Antibody Fv substitutions against an actinomycete MarR-type helix-turn-helix protein

Target, an HTH MarR-type domain-containing protein from Actinomycetes: MTTTPTVNPQIIGQAENAHKPLMARVLAPTGLTFHQWVTLNLTAANGGTVERELLVGRLTGALKIDDSAALQAITGLIDSALLEAQPATVELTDAGQARYREIRASIDEVMARVYRDIPAEDLAAAGRVLTLITARLNAEAAA

Starting Fv: VH: QVQLVQSGPEVKKPGTSMKISCKASGFDLYGFTVQWVRQARGQRLEWIGWIEISYSIKNYAQKFQERVTITRDMSTSTAYMELSSLRSEDTAVYYCAALPDLLVDAEYWGQGTLVTVSS VL: DIQMTQSPSSLSASVGDRVTITCRASQSISEYLNWYQQKPGRAPKLLIYAAEFLASGVPSRFSGSGSGTDFTLTISSLQPEDFATYYCQQVGSEPSTFGQGTKLEIK

The predicted pose of the binder on its target:
């Protein structure tokens, strides 16, 4: 009889750390920092336009960085013309969208090999569990 | 303006197929999962399946497995759902909904597409 | 398939009222339950995910609770824009399934 380990903090941490060298390899030719990549990714996930304060909050929550570091990443992308500042929002520019797609395509090429032949149901189940655990951990940290 | 725009209403005869488009307007579906649900008049919502856009990973409800095909076109930021061998009980409003892979607290819905299957 | 049963099927209430809607699953779904609001002729709108967490942009008067088989959506002080049909959805097992809905009407 074969058993499978359950999701636990060590397995989560190992999976995260295994991503880091691949992420560094993908980002190296782009000139973007990891924080800038996450900023592009979060802006795209909000539909390409996001309230500035909401974006800062999503960055600090996701990366566990302070407001200053989040604003630095946003400003860097505006200076590179990948984001455009509006009075209350920031928007992906055409160049920002193209850069986002380019980087996602590079990540996805590598990850398609990693996720090969994993049943979609298993991936969905893992996503549900990790989503719930992350929400609970954030609530614990805020208490 | 961020929206999902679905193709217009269709009237179909039994035994034929229909294909609904779901296009992201003002944003890109890359990095999203698109789910498809339907709602017959006066009935509860019914889940059909989903496609994760970036990896083209798909899953269908068993009820639809033999008749449904969900696809995407990344160059036009559009997802598609095709249902074959239509029956009168397939008459419903069909919705697409896009969930960002990174964000679990946001969903974007299409306006709905009425498909009517009648002789 | 996991069947979802909502109570009540319809409810009349006044602006300012506290409203409670329940949803019961035919077997345990842990906390894998969403709540939706749907107005006539409109797509559903996500209110609550994972039984208790507010979706982006949803007012704090909405709250969810429950685990296992019994779940509750509460509106703490009903507003005019809250008159709609509310659905629960289990996402713990495929196929995902919805409750039959609770129609909330103005008294």
């Amino acid at each position: 009889m074969t058993t499978t380990p359950t999701v636990n903090p060590q397995i989560i941490g190992q999976a995260e750390n295994a991503h880091k060298p691949l992420m560094a390899r993908v980002l190296a030719p782009t000139g973007l920092t990891f924080h800038q990549w996450v900023t592009l990714n979060l802006t795209a996930a909000n539909g390409g336009t996001v309230e500035r304060e909401l974006l800062v909050g999503r960055l600090t929550g996701a990366l566990k960085i302070d407001d200053s570091a989040a604003l630095q990443a946003i400003t860097g992308l505006i200076d590179s013309a990948l984001l455009e500042a509006q009075p209350a929002t920031v928007e992906l520019t055409d160049a920002g969208q193209a850069r986002y797609r380019e980087i996602r395509a590079s990540i996805d090429e590598v990850m398609a090999r990693v996720y090969r032949d994993i049943p979609a149901e298993d991936l969905a189940a893992a996503g549900r569990v990790l989503t719930l655990i992350t929400a609970r951990l954030n609530a614990e940290a805020a208490a | 303006q961020v929206q999902l725009v679905q193709s217009g209403p269709e009237v179909k005869k039994p035994g034929t197929s229909m294909k609904i488009s779901c296009k992201a307007s003002g944003f890109d579906l890359y990095g999203f999962t698109v789910q498809w649900v339907r709602q017959a008049r006066g009935q509860r919502l019914e889940w059909i399946g989903w496609i994760e856009i970036s990896y083209s990973i798909k899953n269908y409800a068993q009820k639809f497995q033999e008749r449904v095909t969900i696809t995407r076109d990344m160059s036009t930021s559009t997802a598609y759902m095709e249902l074959s061998s239509l029956r009168s009980e397939d008459t419903a409003v069909y919705y697409c909904a896009a969930l960002p892979d990174l964000l679990v607290d946001a969903e974007y819905w299409g306006q709905g597409t009425l498909v009517t299957v009648s002789s | 398939d996991i069947q979802m049963t909502q109570s009540p099927s319809s409810l009349s209430a006044s602006v300012g009222d506290r409203v409670t809607i329940t949803c019961r699953a035919s077997q345990s779904i842990s906390e894998y339950l969403n709540w939706y609001q749907q107005k006539p002729g409109r797509a559903p709108k996500l209110l609550i995910y994972a039984a208790e967490f507010l979706a982006s942009g949803v007012p704090s008067r909405f709250s969810g609770s429950g685990s296992g088989t019994d779940f509750t959506l509460t509106i703490s002080s009903l507003q005019p824009e809250d008159f709609a049909t509310y659905y629960c959805q289990q996402v713990g097992s495929e196929p995902s399934t919805f409750g039959q809905g609770t129609k909330l009407e103005i008294k």

The site is mostly helical. The heavy chain meets target N41, L42, A45 and R58 through CDR-H3, and a stretch from Y100 to L123 through CDR-H1 and CDR-H2. The light chain lies along target R128 to R136. Residues are numbered sequentially along each chain, not by an antibody scheme.

Every structure and binding outcome here is a prediction, with no measurement behind it. Each variant is made from and compared with the working design, the best one up to that point.

1. Heavy-chain P100F, in CDR-H3, is computed to be favorable. Both proline and phenylalanine rest on target A45, but the ring offers more nonpolar surface, which may cover this small side chain better. Elsewhere, heavy-chain D28 gains a salt bridge to target R104, heavy-chain Y55 reaches target A112 and light-chain Y32 reaches target V129. Some heavy-chain contacts with target G47, Y100 and R104 are lost. This variant becomes the working design.

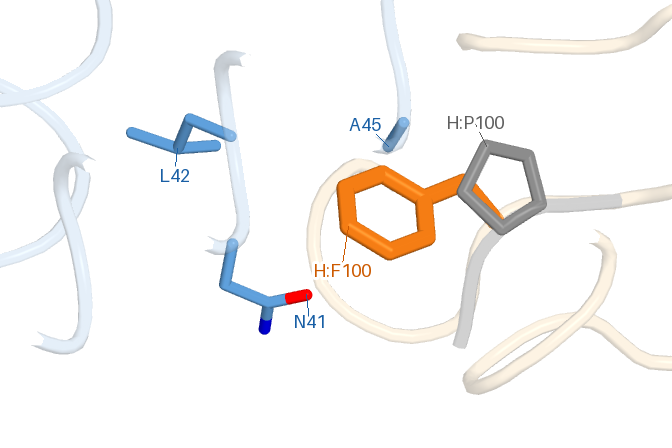
Heavy-chain P100F beside target N41, L42 and A45, with the old side chain gray, the new one orange and target residues blue. Throughout, dashed lines are the polar contacts of just the one model drawn; the text goes by what most predictions agree on, which may be fewer bonds.

2. Heavy-chain Y55F, in CDR-H2, is computed to be neutral. Phenylalanine lies against target D108, M111 and A112 just as tyrosine does, suggesting that the hydroxyl adds little. The working design keeps Y55.

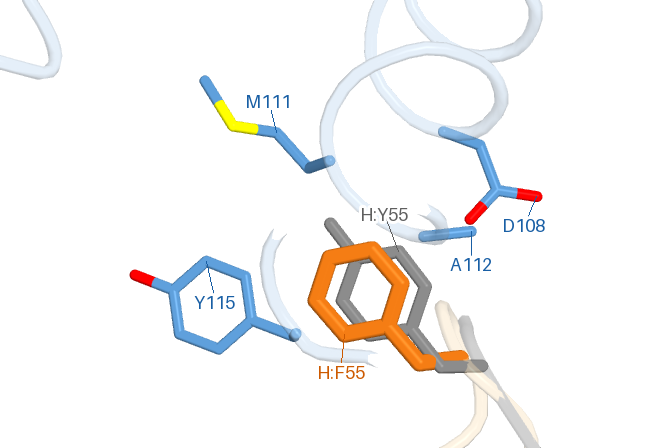
Heavy-chain Y55F with target D108, M111, A112 and Y115.

3. For heavy-chain Y30F, in CDR-H1, the computed outcome is essentially unchanged. The ring still meets target R104 and D108, while the hydrogen bond to the R104 backbone goes with the hydroxyl. That bond appears dispensable, and the substitution is not carried forward.

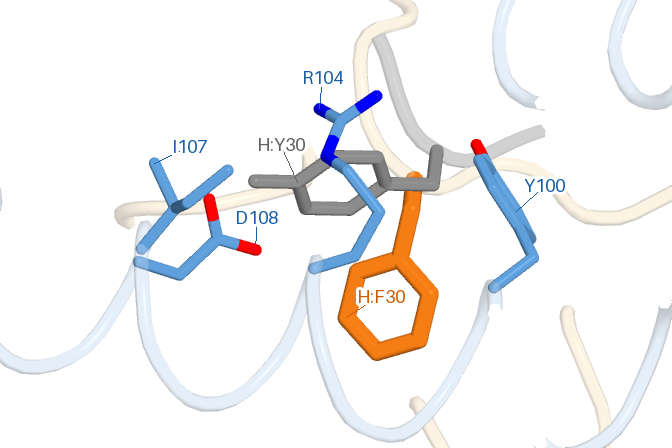
Heavy-chain Y30F with target Y100, R104, I107 and D108.

4. Heavy-chain F27E, also in CDR-H1, makes no clear computed difference. Phenylalanine only grazes target A44, A45 and G47, whereas glutamate sits against A44, L92 and Q97 and hydrogen-bonds to Q97. Heavy-chain D28 gains a hydrogen bond to target Y100, but heavy-chain Y108 loses its bond to the target A45 backbone. The gains and losses may cancel, and F27 stays.

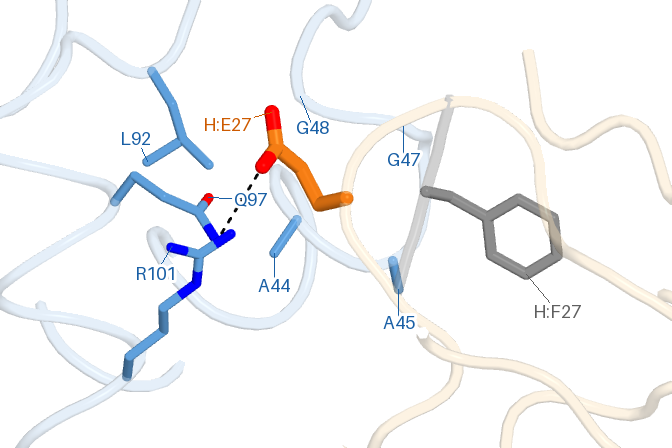
Heavy-chain F27E with target A44, A45, G47, L92, Q97 and R101.

5. Together, heavy-chain Y30F/Y108H are computed to be neutral. F30 again lacks the bond to the target R104 backbone, and this time lies against target W37, Y100 and R104. In CDR-H3, the shorter histidine only brushes target A45, where tyrosine hydrogen-bonds to the backbone. Neither bond seems essential, and the working design is unchanged.

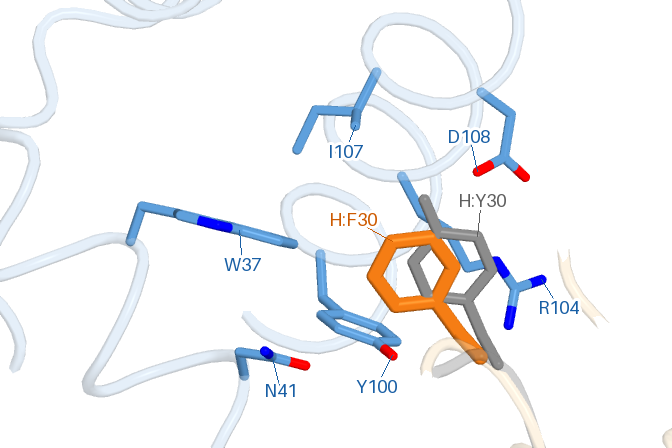
Heavy-chain Y30F with target W37, N41, Y100, R104, I107 and D108.

6. Light-chain Y32E, in CDR-L1, is computed to be unfavorable. Tyrosine spreads across target R128, V129 and L132. Glutamate forms a salt bridge with R128 and still meets L132, but gives up V129. An exposed charge pair probably cannot make up for a broad ring over this largely nonpolar patch, which includes the arginine's hydrocarbon stem. Y32 is retained.

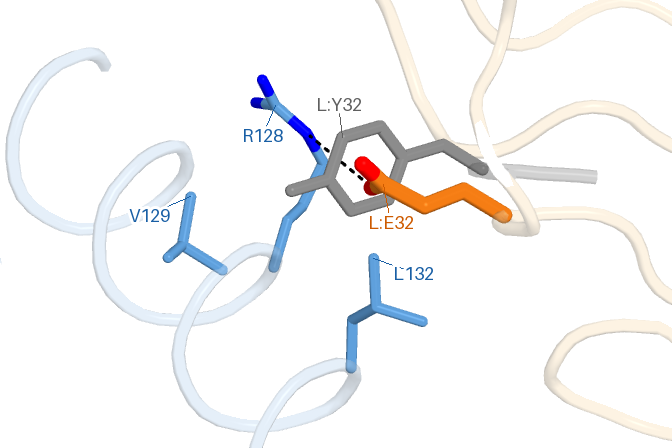
Light-chain Y32E with target R128, V129 and L132.

7. With light-chain S30L, in the same loop, the computed effect is unfavorable. Serine lightly touches target L132, and leucine finds no stable partner. Nearby, light-chain Y32 gains a hydrogen bond to the target R128 backbone but loses target V129. The larger side chain may unsettle the loop, though the contacts give no firm explanation. Serine stays.

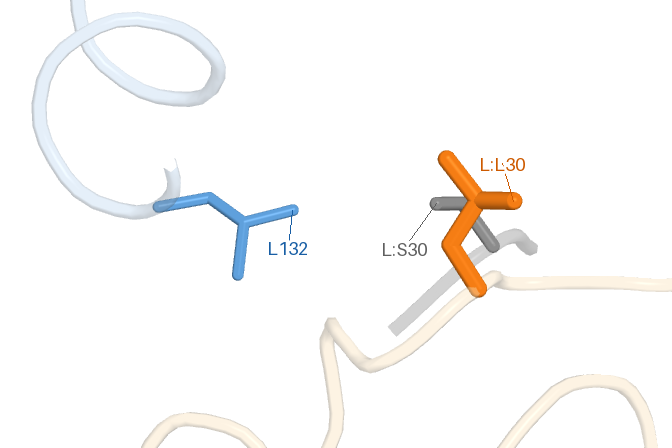
Light-chain S30L with target L132.

8. Heavy-chain F100D, in CDR-H3, is computed to be unfavorable. Aspartate hardly reaches target A45, on which phenylalanine rests, and heavy-chain Y108 loses its hydrogen bond to that residue's backbone. A short, charged side chain is likely a poor match for the nonpolar surface around target L42 and A45. The working design keeps F100.

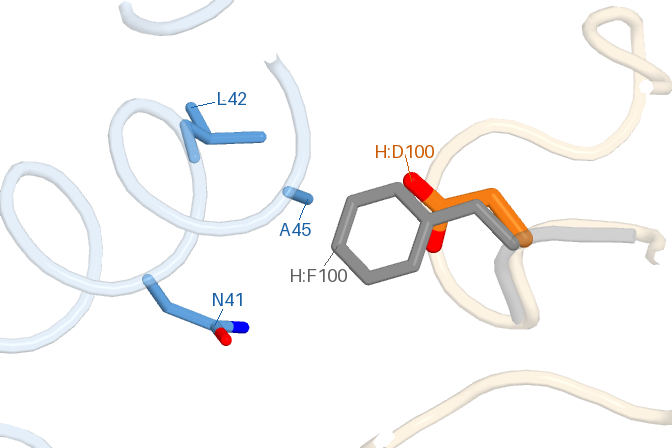
Heavy-chain F100D with target N41, L42 and A45.

9. In CDR-L2, light-chain F53N is computed to be unfavorable. Phenylalanine lies over target A135 and R136, while asparagine keeps only a glancing contact with A135. Light-chain Y32 also loses target V129. The small polar amide seems unable to replace the ring's coverage of this helix, and F53 remains.

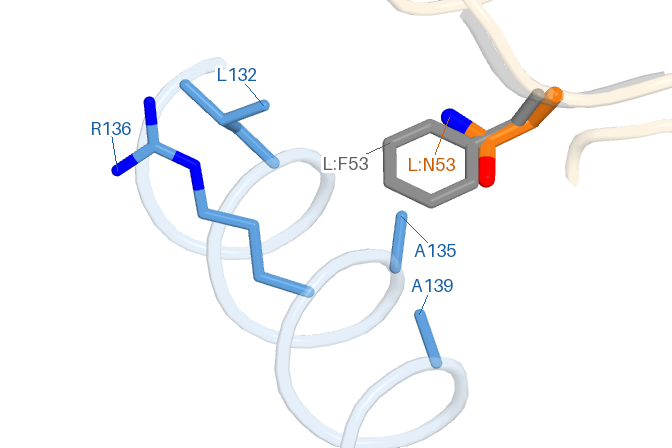
Light-chain F53N with target L132, A135, R136 and A139.

10. The computed result for heavy-chain F100V is unfavorable. Valine makes no lasting target contact, so the packing on target A45 disappears. Nonpolar character alone is apparently not enough: with proline, aspartate and valine all behind phenylalanine, this position seems to need reach or a broad ring as well. Phenylalanine is kept.

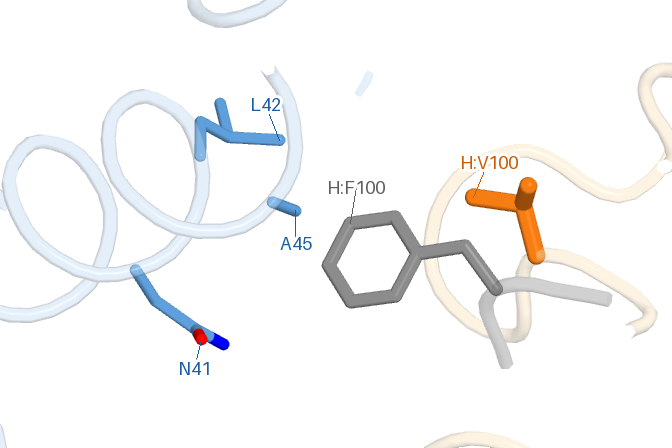
Heavy-chain F100V with target N41, L42 and A45.

11. Heavy-chain Y55K comes out as computationally neutral. Lysine keeps target M111 and exchanges D108 and A112 for Y115, forming no salt bridge with the nearby aspartate. Its long hydrocarbon stem may stand in for the ring. Heavy-chain M74 and L102 also pick up target R104 and A62, respectively. The working design retains tyrosine.

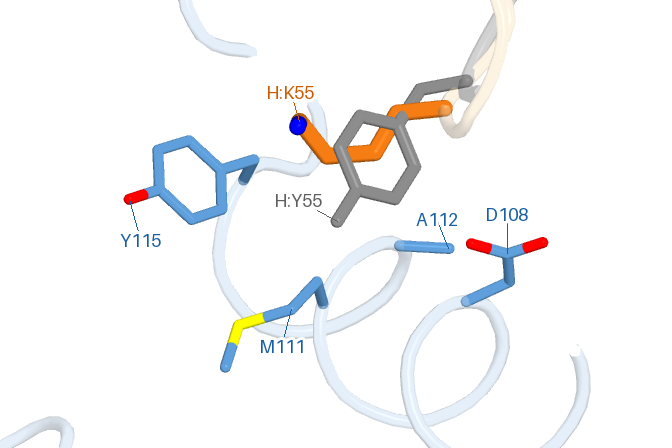
Heavy-chain Y55K with target D108, M111, A112 and Y115.

12. Heavy-chain L103D with light-chain Y32D is computed to be strongly unfavorable. In CDR-H3, leucine sits against target L42 and R58, while aspartate forms a salt bridge with R58 and loses L42. In CDR-L1, aspartate only skims target R128, abandoning the tyrosine's contacts with V129 and L132. Losing nonpolar coverage in both places plausibly outweighs the new charge pair, but the share of each substitution is unknown. Neither is kept.

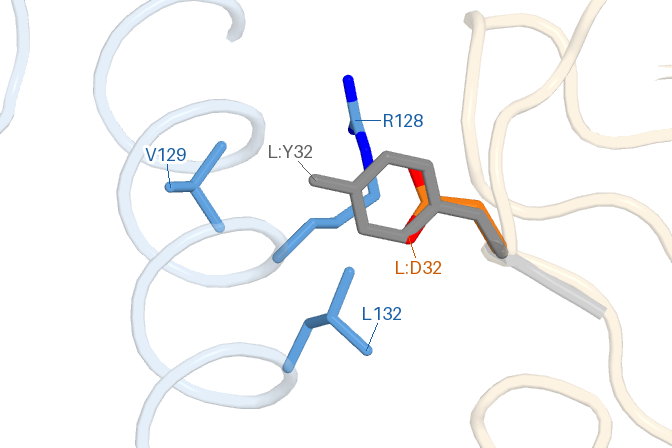
Light-chain Y32D with target R128, V129 and L132.

13. Light-chain V91I/S96Y, both in CDR-L3, is computed to be favorable. Isoleucine, like valine, just brushes target R128. Serine has no persistent target contact, whereas tyrosine comes lightly against target A124 and R128. These faint contacts do not explain the gain well. The larger side chains may fill space or support the loop, and neither can be credited alone. Both enter the working design.

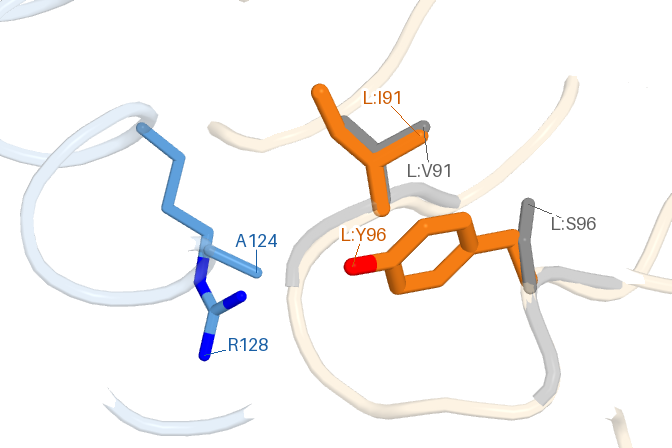
Light-chain V91I/S96Y with target A124 and R128.

14. For heavy-chain A106V, in CDR-H3, the computed effect is favorable. Alanine has no regular contact with the target, and valine just reaches target R58. So light a touch is an incomplete explanation, and the branched side chain may also steady the loop. V106 is carried forward.

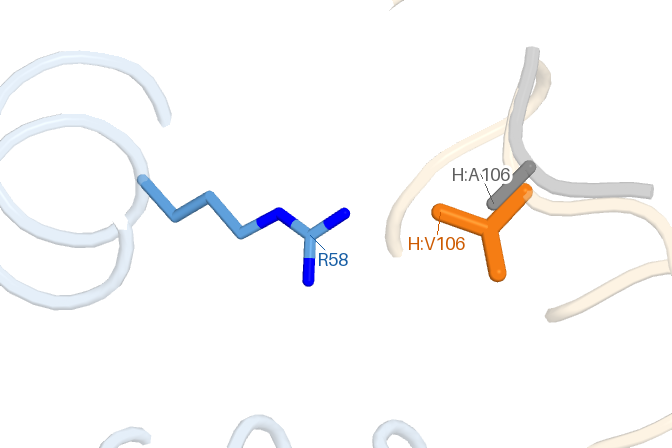
Heavy-chain A106V with target R58.

15. In CDR-H1, heavy-chain D28G/Y30S is computed to be favorable. Glycine gives up the aspartate's salt bridge with target R101, and serine keeps the tyrosine's contact with target R104 but not D108. Elsewhere, heavy-chain F100 gains target L42, and light-chain framework residue Y49 gains target T131. A trimmer loop may let the Fv settle more closely on those patches, although the two substitutions cannot be judged separately. The pair joins the working design.

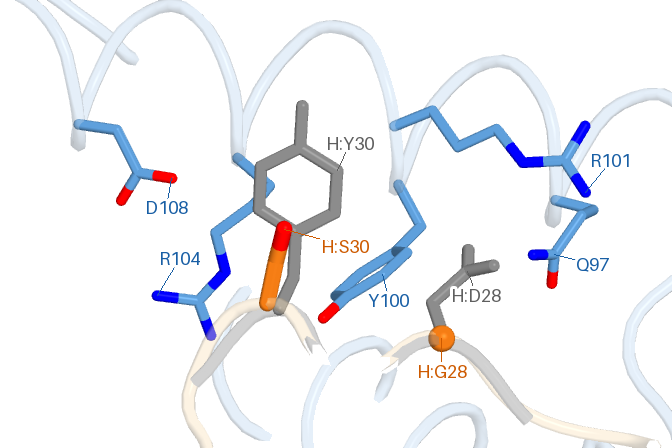
Heavy-chain D28G/Y30S with target Q97, Y100, R101, R104 and D108.

16. Heavy-chain S54F/I57L, in CDR-H2, is computed to be strongly unfavorable. Phenylalanine presses against target D108 in place of the serine's hydrogen bond, putting a nonpolar ring beside a carboxylate. Isoleucine rests on target A120 and L123, while leucine only grazes L123, and heavy-chain N59 loses A120 too. The lost bond, the added bulk or the altered branching could each contribute. Both substitutions are dropped.

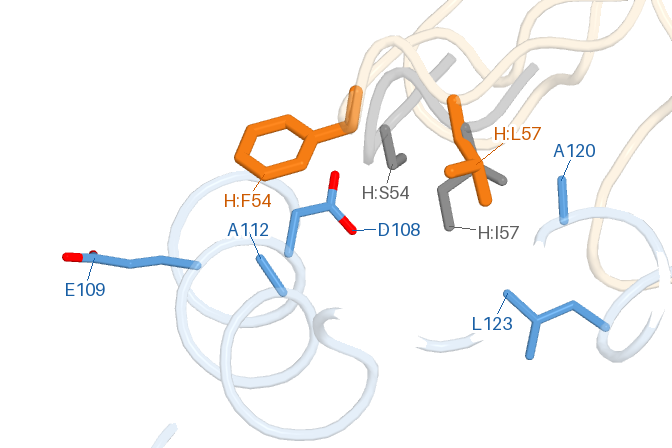
Heavy-chain S54F/I57L with target D108, E109, A112, A120 and L123.

The best design overall is variant 15, carrying heavy-chain D28G/Y30S/P100F/A106V and light-chain V91I/S96Y. Relative to the start it is computed to be strongly favorable, and its interface is predicted with confidence.

Final Fv: VH: QVQLVQSGPEVKKPGTSMKISCKASGFGLSGFTVQWVRQARGQRLEWIGWIEISYSIKNYAQKFQERVTITRDMSTSTAYMELSSLRSEDTAVYYCAALFDLLVDVEYWGQGTLVTVSS VL: DIQMTQSPSSLSASVGDRVTITCRASQSISEYLNWYQQKPGRAPKLLIYAAEFLASGVPSRFSGSGSGTDFTLTISSLQPEDFATYYCQQIGSEPYTFGQGTKLEIK

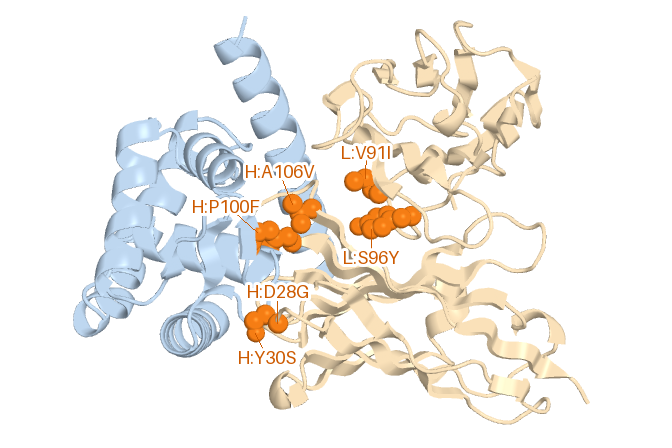
The final complex, with the target pale blue, the Fv pale orange and side chains that differ from the start shown as orange spheres.

Against this target, the predictions favor broad nonpolar coverage of the helices. Phenylalanine is the preferred residue among those tried at heavy-chain 100, where it covers target N41, L42 and A45 alongside heavy-chain L102 and L103. Aromatic rings are also favored at light-chain 32, over target R128, V129 and L132, and at light-chain 53, over target A135 and R136. In CDR-H2, the predictions support keeping heavy-chain S54, a small hydrogen-bonding partner for target D108, together with I57 on target A120 and L123.

Around this core, they favor somewhat larger side chains at heavy-chain 106 and at light-chain 91 and 96 as a pair, and small ones at heavy-chain 28 and 30 as a pair. Heavy-chain 55 tolerates tyrosine, phenylalanine or lysine against target M111, and heavy-chain 27 accepts phenylalanine or glutamate.

The predictions argue against shrinking the rings at heavy-chain 100 and light-chain 32 and 53, against leucine at light-chain 30, and against trading nonpolar packing for salt bridges to target R58 and R128. The arginines there seem better treated as surfaces to cover than as charges to pair.